# Design review: an antibody Fv against wheat ubiquitinyl hydrolase 1

The target is ubiquitinyl hydrolase 1 from Triticum, possibly a single domain of the protein.

Target sequence: MFIIFLQINLQQGIHNTNEINKKFEHKNRLDKKDLVMLPVLDCDNVNNREGGRHYWVFNINLRDGRFEVLDSNRKLEDVDLMDTASTIVGAVCQLWRKHYPKQSIEHFQIIDIDVPKQISK

Starting Fv: VH: QVQLVQSGAEVKKPGASVKVSCKASGYFFMTGKIHWVRQAPGQGLEWMGRIILIFNHAKYAPRLQDRVTMTRDTSTSTVYMELSSLRSEDTAVYYCARQFGNKIDYWGQGTTVTVSS VL: DVVMTQSPLSLPVTLGQPASISCKSSQSLQLSEDISLLNWFQQRPGQSPRRLIYEASNRDSGVPDRFSGSGSGTDFTLKISRVEAEDVGVYYCMQNIKYPYTFGQGTRLEIK

In silico complex, binder last:
Amino acid sequence: MFIIFLQINLQQGIHNTNEINKKFEHKNRLDKKDLVMLPVLDCDNVNNREGGRHYWVFNINLRDGRFEVLDSNRKLEDVDLMDTASTIVGAVCQLWRKHYPKQSIEHFQIIDIDVPKQISK
Amino acid sequence: QVQLVQSGAEVKKPGASVKVSCKASGYFFMTGKIHWVRQAPGQGLEWMGRIILIFNHAKYAPRLQDRVTMTRDTSTSTVYMELSSLRSEDTAVYYCARQFGNKIDYWGQGTTVTVSS
Amino acid sequence: DVVMTQSPLSLPVTLGQPASISCKSSQSLQLSEDISLLNWFQQRPGQSPRRLIYEASNRDSGVPDRFSGSGSGTDFTLKISRVEAEDVGVYYCMQNIKYPYTFGQGTRLEIK
């Protein structure tokens, strides 16, 4: 398992900064991992970044050949989650094409993974 | 290498429908979004909507929502935009454009639709 | 809907001179403190649109460095430091913070 903490860039489709490329570069051998995990931070309100914040996870599951969305509050029928997840797929695929051109992930399907809903009581 | 090729020009009467195709090549079709933008003669650009290909999910501009449908055919790597109940003000060049990541980077050549009585 | 207003609508410029195009939005385009979701497109005569600038100030790949974007919030500017003959066309700003995405009216750049 390999964790990449660059979620604000990737969730906006940004893929070509030096920082992002360093995380995907070939010497990190992401193509040999079972799972690459990208924690994502969403804000509930685009104009209020300090309001409700929500973490979810985007995975590149190389063992099973799929992208995975793990959100305790939403499923992939949520349009905002669909938009963000598809944007991350595009950015990740561009980075993967650049750094791991022999092992494409562009054919991977995307699913949501059931996670327990943790409501503070 | 990435290419979006649209269907040919159409002439329609008011009240008819038109279906414009956009065939993608040079990349894996399912990894992105296709936007549709139109341009009336001598006018600016108007966003019509987009389809998220991996989810087969479309969102439309509210002014067109009752008349526009966007679909995909994965076996031919083609997106379709259908506009019904045509009016003279729908006369325009219709463009498809690919979004991949945060980038709307490749545009089709445009399809001229003329609505005249 | 977010209304995008460009000025001027017509911009005659002498070759080699600077050009400046203003775009104002009816709502804030800030996604975050550092990121405005404002794009600039160029449409040369008879061609499809081409993106020049994304996120207010980032040049797209292959765009000459004489093009620069600036601004935040609701006020944005596209500048061309030295206009060349190939720059003739119509320039559009576009917001992608809220659906429906909306364009400015366009600014027609001409060589005088």

The site centres on a helical stretch from target V79 to R97, flanked by the Q11–I14 and E106–F108 loops and strand residue I110. Binder residues are marked HC (heavy chain) or LC (light chain) and numbered sequentially along each chain; unmarked residues belong to the target. Nothing here has been made or tested, so structures and outcomes alike are computed.

In the starting design, HC K33 and HC R50 form salt bridges with D83, and LC Y99 hydrogen-bonds to it. CDR-H2 covers a hydrophobic patch of L76, V79, M82 and I110, while CDR-H3 lies near G90. Each trial is compared with the baseline, the best design so far.

## 1. HC G101V

Computationally, the binder carrying HC G101V binds more favorably than the baseline. The CDR-H3 glycine only grazes the target, whereas valine rests against G90 and A91. These small helix residues probably leave room that a compact hydrophobic side chain can fill.

The pose shifts: HC I54 reaches V89, HC F55 reaches A85 and LC L31 meets N9, while losses include the HC F100 backbone hydrogen bond to Q94. The edit is carried forward.

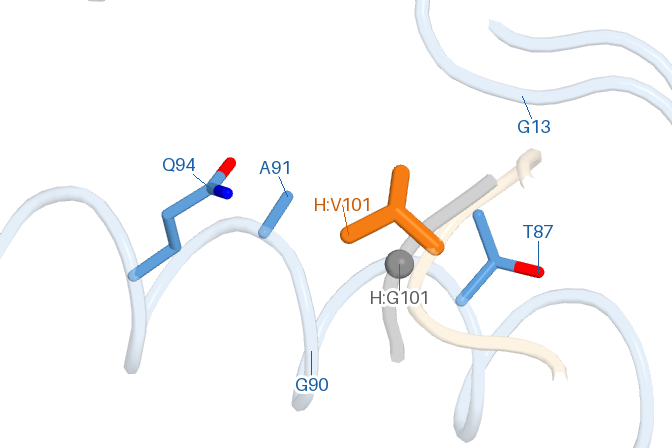
HC G101V beside G13, T87, G90, A91 and Q94, with the old side chain gray, the new one orange and target residues blue. Only one of the repeated predictions is pictured each time, with dashes for its possible hydrogen bonds; the description keeps to bonds found in a majority of the models.

## 2. HC N102K

Following HC N102K, the complex shows severely impaired predicted binding. The baseline's CDR-H3 asparagine only brushes Q12, and the variant has no reliable pose. A long, charged side chain may fit poorly here, but so light a contact does not explain the loss. Asparagine stays.

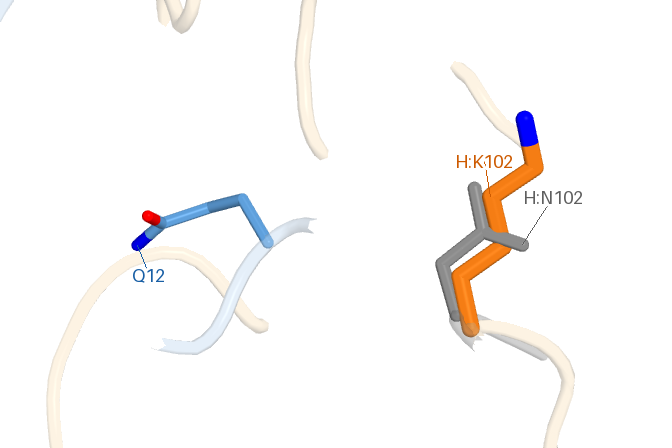
HC N102K near Q12, with the variant laid onto the baseline pose.

## 3. HC M30T, HC K33R and HC V101G

Once HC M30T, HC K33R and HC V101G are made, the modelled interaction is badly undermined. In the baseline, HC M30 has no stable contact, HC K33 pairs with D83, and HC V101 covers G90 and A91. The variant cannot be placed with confidence. Losing valine probably hurts, and arginine keeps lysine's charge but not its shape, though these effects cannot be separated. All are dropped.

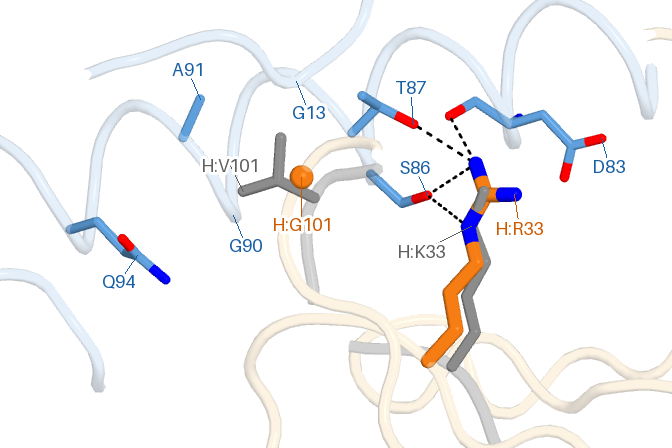
HC K33R and HC V101G with target residues including D83, T87, G90 and A91.

## 4. HC F28Y, HC F100L and LC Q30R

The prediction for HC F28Y, HC F100L and LC Q30R is an improvement. In CDR-H1, tyrosine keeps phenylalanine's contact with E106, adds H107 and hydrogen-bonds to the E106 backbone. In CDR-H3, leucine retains Q94 but gives up G90. LC Q30 skims N45, while its replacement has no steady partner.

Elsewhere, HC V101 gains G13, LC Y99 presses against D83, and LC L31 leaves N9. The new hydrogen bond may contribute, but no edit is isolated. All three enter the baseline.

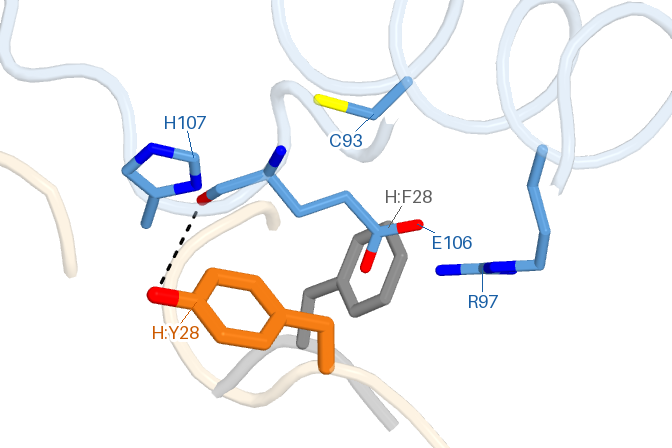
HC F28Y beside C93, R97, E106 and H107.

## 5. HC Y28D, HC I52P and HC I54L

Computationally, the binder carrying HC Y28D, HC I52P and HC I54L binds far less favorably than the baseline. Beforehand, HC Y28 engages E106 and H107, HC I52 lies on M82 and D83, and HC I54 meets V89 and I110. Afterwards, no dependable pose emerges. Aspartate could repel E106 and proline could distort CDR-H2, but the blame cannot be assigned. None is kept.

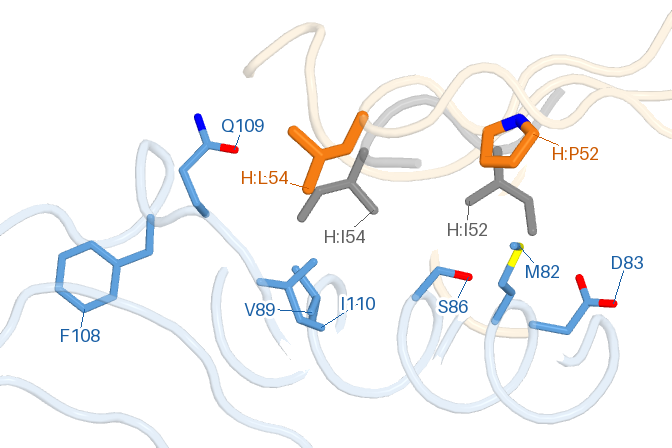
HC I54L and HC I52P laid onto the baseline pose near M82, D83, V89 and I110.

## 6. HC V101Q, LC S32R and LC I97L

Following HC V101Q, LC S32R and LC I97L, predicted binding is greatly impaired. The baseline valine nestles among G13, H15, G90 and A91, whereas LC S32 just reaches Q12 and LC I97 has no lasting contact. The variant's placement is uncertain. Putting a longer, polar glutamine in valine's niche is a plausible cause, though unproven. The baseline stands.

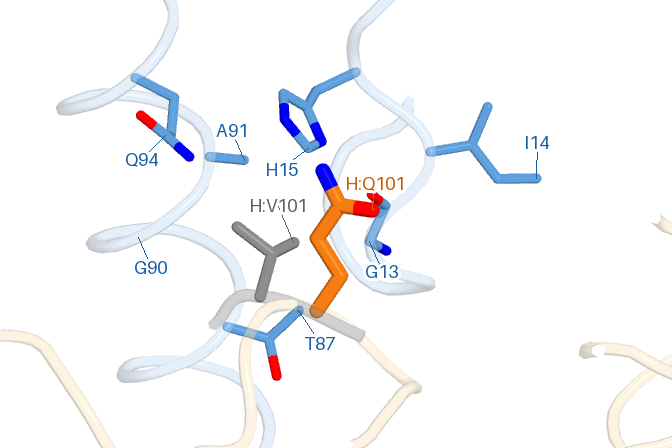
HC V101Q laid onto the baseline pose near G13, H15, G90 and A91.

## 7. HC Y28F, HC L100F and HC V101G

Once HC Y28F, HC L100F and HC V101G are made, the computed interaction is sharply weakened. These edits restore the starting heavy chain, removing tyrosine's hydrogen bond to E106 and valine's close packing.

The pose shifts and recovers hydrogen bonds from HC K33 to T87, HC F100 to Q94 and HC N102 to G13. These apparently cannot repay the losses, so added hydrogen bonds alone are a poor guide. The reversions are discarded.

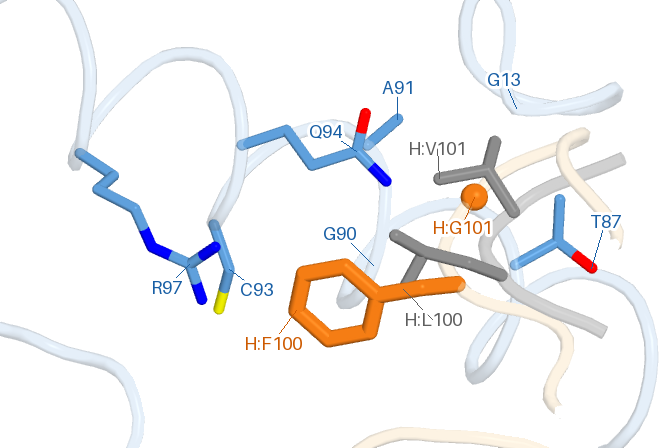
HC V101G and HC L100F with target residues including G90, A91, C93 and Q94.

## 8. HC V101Y

The prediction for HC V101Y is a setback. Tyrosine keeps A91 but loses valine's packing against G13, H15 and G90, and LC L31 trades Q12 for N9. With glycine also inferior, this space appears to suit a modest side chain better than a large ring or none. Valine is retained.

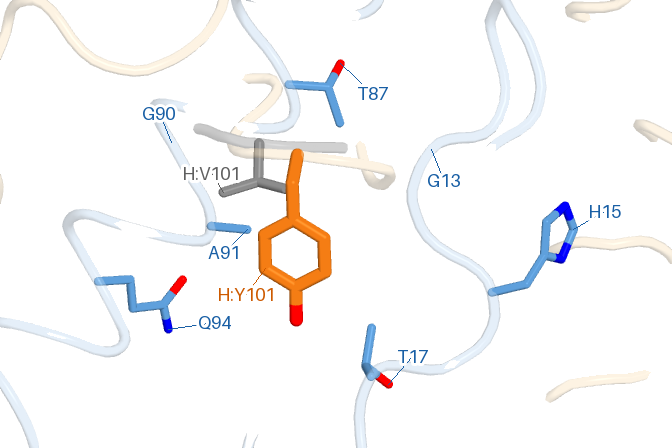
HC V101Y with target residues including G13, H15, G90 and A91.

## 9. HC I52A

Computationally, the binder carrying HC I52A binds much less favorably than the baseline. Isoleucine sits against M82 and D83, and with alanine there is no trustworthy pose. This single edit suggests that hydrophobic bulk beside the D83 salt bridges is central to the interface, and that a methyl group is too little. Isoleucine stays.

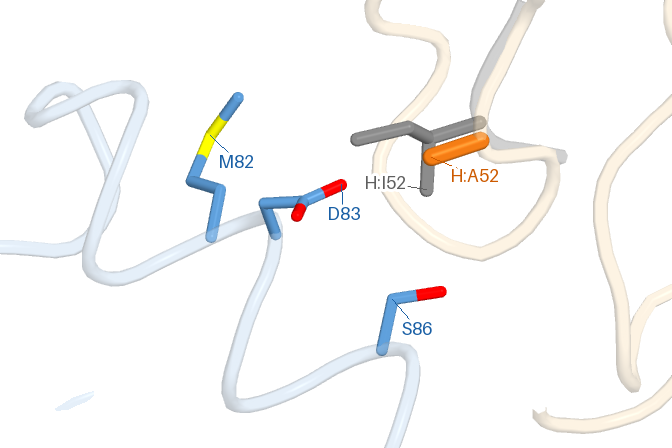
HC I52A beside M82, D83 and S86.

## 10. HC F55V

Following HC F55V, the modelled complex shows impaired binding. The CDR-H2 phenylalanine spans L76, M82, A85 and I110, while valine reaches only M82. HC T31 gains contact with E106, evidently without compensating. This broad patch seems to need reach as well as hydrophobicity. The edit is dropped.

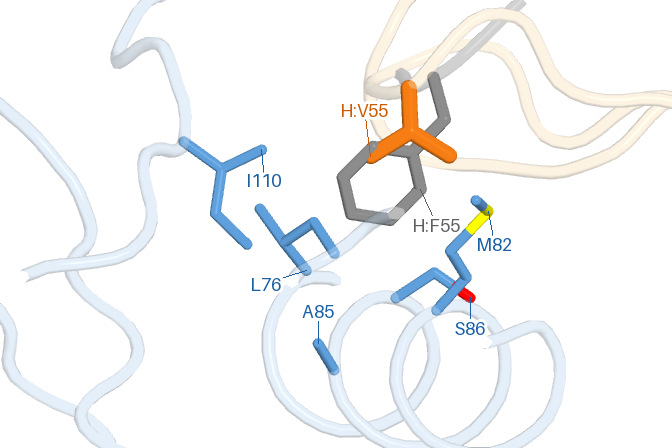
HC F55V beside L76, M82, A85, S86 and I110.

## 11. HC L100W, LC I97F and LC Y99I

Once HC L100W, LC I97F and LC Y99I are made, the predicted interaction is heavily undermined. Tryptophan contacts Q94 as leucine does, and neither residue at LC 97 holds the target. Replacing LC Y99 in CDR-L3 removes its hydrogen bond and packing with D83, while HC T31 loses C93. The missing tyrosine is the likeliest explanation, but it is not tested alone. None is carried forward.

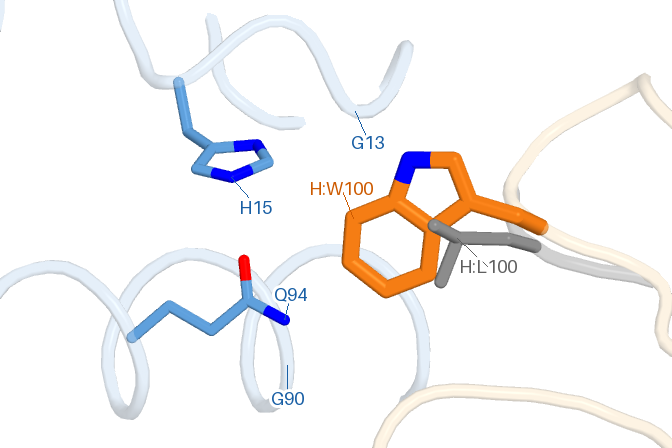
HC L100W near G13, H15, G90 and Q94, with the baseline binder laid onto the new pose.

## 12. LC I35Y

The prediction for LC I35Y is a neutral change. Neither side chain at this CDR-L1 position makes a steady target contact, so the ring presumably has little to offer. The baseline keeps isoleucine.

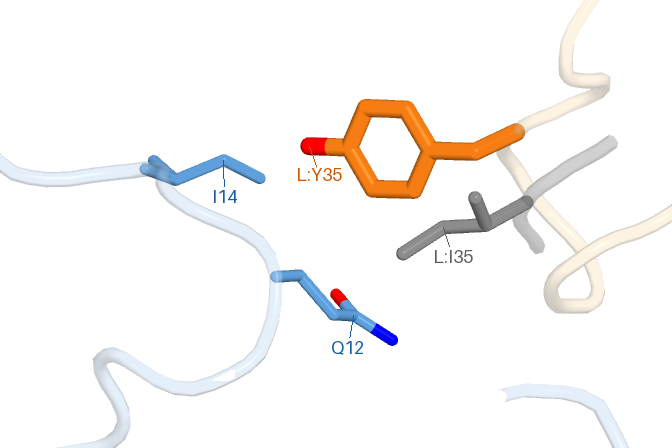
LC I35Y shown with Q12 and I14.

## 13. LC I97L

Computationally, the binder carrying LC I97L binds comparably to the baseline. Isoleucine has no persistent partner, and leucine merely grazes N45. This tolerance suggests that the loss in trial 6 stems from its other edits. Leucine is not adopted.

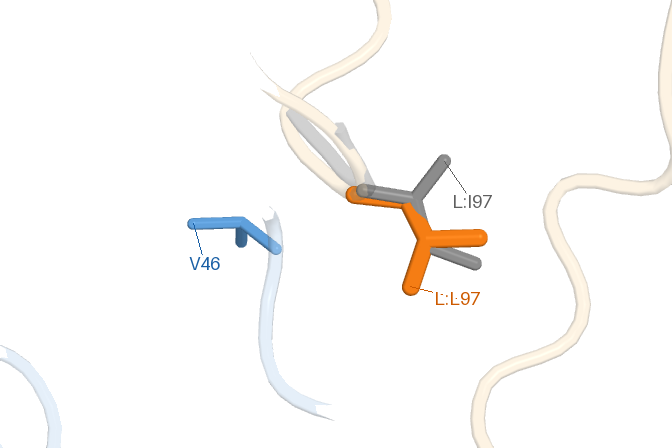
LC I97L near V46, with the baseline binder laid onto the new pose.

## 14. HC Y28M, HC H57N and HC V101G

Following HC Y28M, HC H57N and HC V101G, computed binding is severely impaired. The edits replace the tyrosine bonded to E106, the histidine against M82 and the valine over G90 and A91, leaving no well-defined pose. Glycine's earlier showing makes it a suspect, although the other edits may contribute. All are discarded.

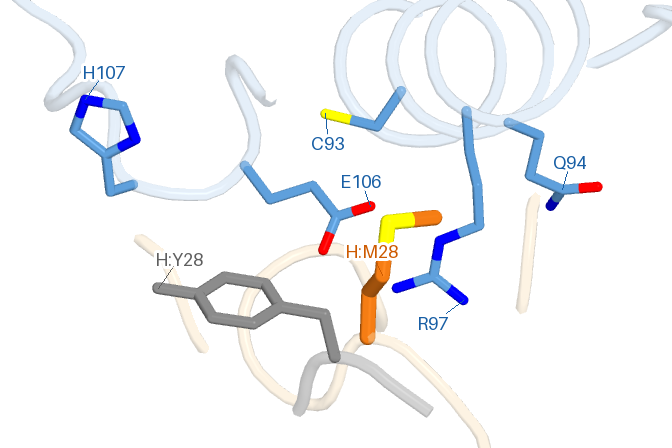
HC Y28M shown with C93, Q94, R97, E106 and H107.

## 15. HC T31I

Once HC T31I is made, the modelled interaction is strengthened. Both side chains at this CDR-H1 position lie against C93, but isoleucine offers a larger nonpolar surface, which probably suits cysteine better.

Small adjustments elsewhere may also help. HC K33 gains packing with D83 and a hydrogen bond to T87, and HC L100 reaches G90, although HC V101 loses G13. The edit is kept.

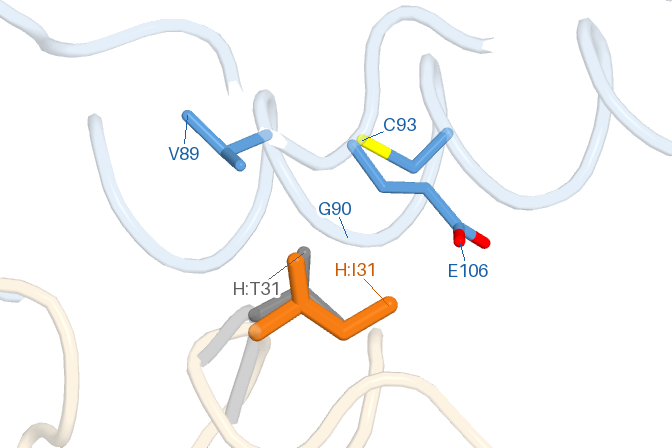
HC T31I beside V89, G90, C93 and E106.

## The resulting design

The best design comes from trial 15 and carries HC F28Y, HC T31I, HC F100L, HC G101V and LC Q30R. It is predicted to bind far better than the start, with a confidently modelled interface.

Final Fv: VH: QVQLVQSGAEVKKPGASVKVSCKASGYYFMIGKIHWVRQAPGQGLEWMGRIILIFNHAKYAPRLQDRVTMTRDTSTSTVYMELSSLRSEDTAVYYCARQLVNKIDYWGQGTTVTVSS VL: DVVMTQSPLSLPVTLGQPASISCKSSQSLRLSEDISLLNWFQQRPGQSPRRLIYEASNRDSGVPDRFSGSGSGTDFTLKISRVEAEDVGVYYCMQNIKYPYTFGQGTRLEIK

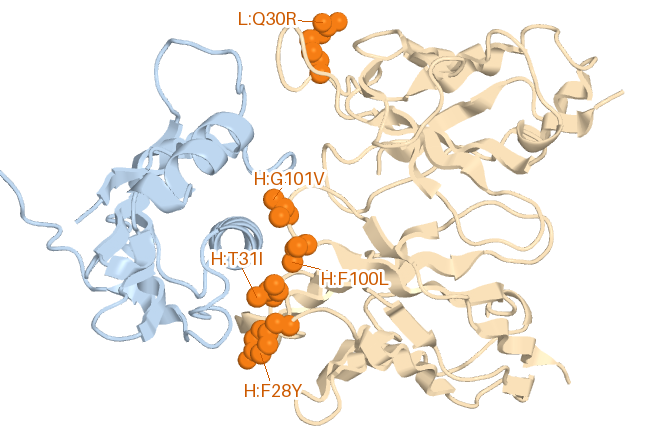
The final complex, with the target pale blue, the binder pale orange and side chains that differ from the start as orange spheres.

## What this target wants

The predictions favor well-sized hydrophobic side chains along the target helix. Single edits support valine at HC 101 over G90 and A91, isoleucine at HC 31 against C93, isoleucine at HC 52 against M82 and D83, and phenylalanine at HC 55 across L76, M82, A85 and I110.

The favored designs also surround the acidic D83 with the positive charges of HC K33 and HC R50 and a hydrogen bond from LC Y99. HC N102, which in the final model bonds to the I14 backbone, is preferred over lysine. HC Y28 and HC L100 have support only as part of a group, and the final model keeps that tyrosine's packing against E106 and H107 without its hydrogen bond.

The predictions argue against glycine or tyrosine at HC 101, shrinking HC 52 or HC 55, lysine at HC 102 and, less certainly, disturbing the partners of D83. LC I35Y and LC I97L are tolerated but bring no expected gain.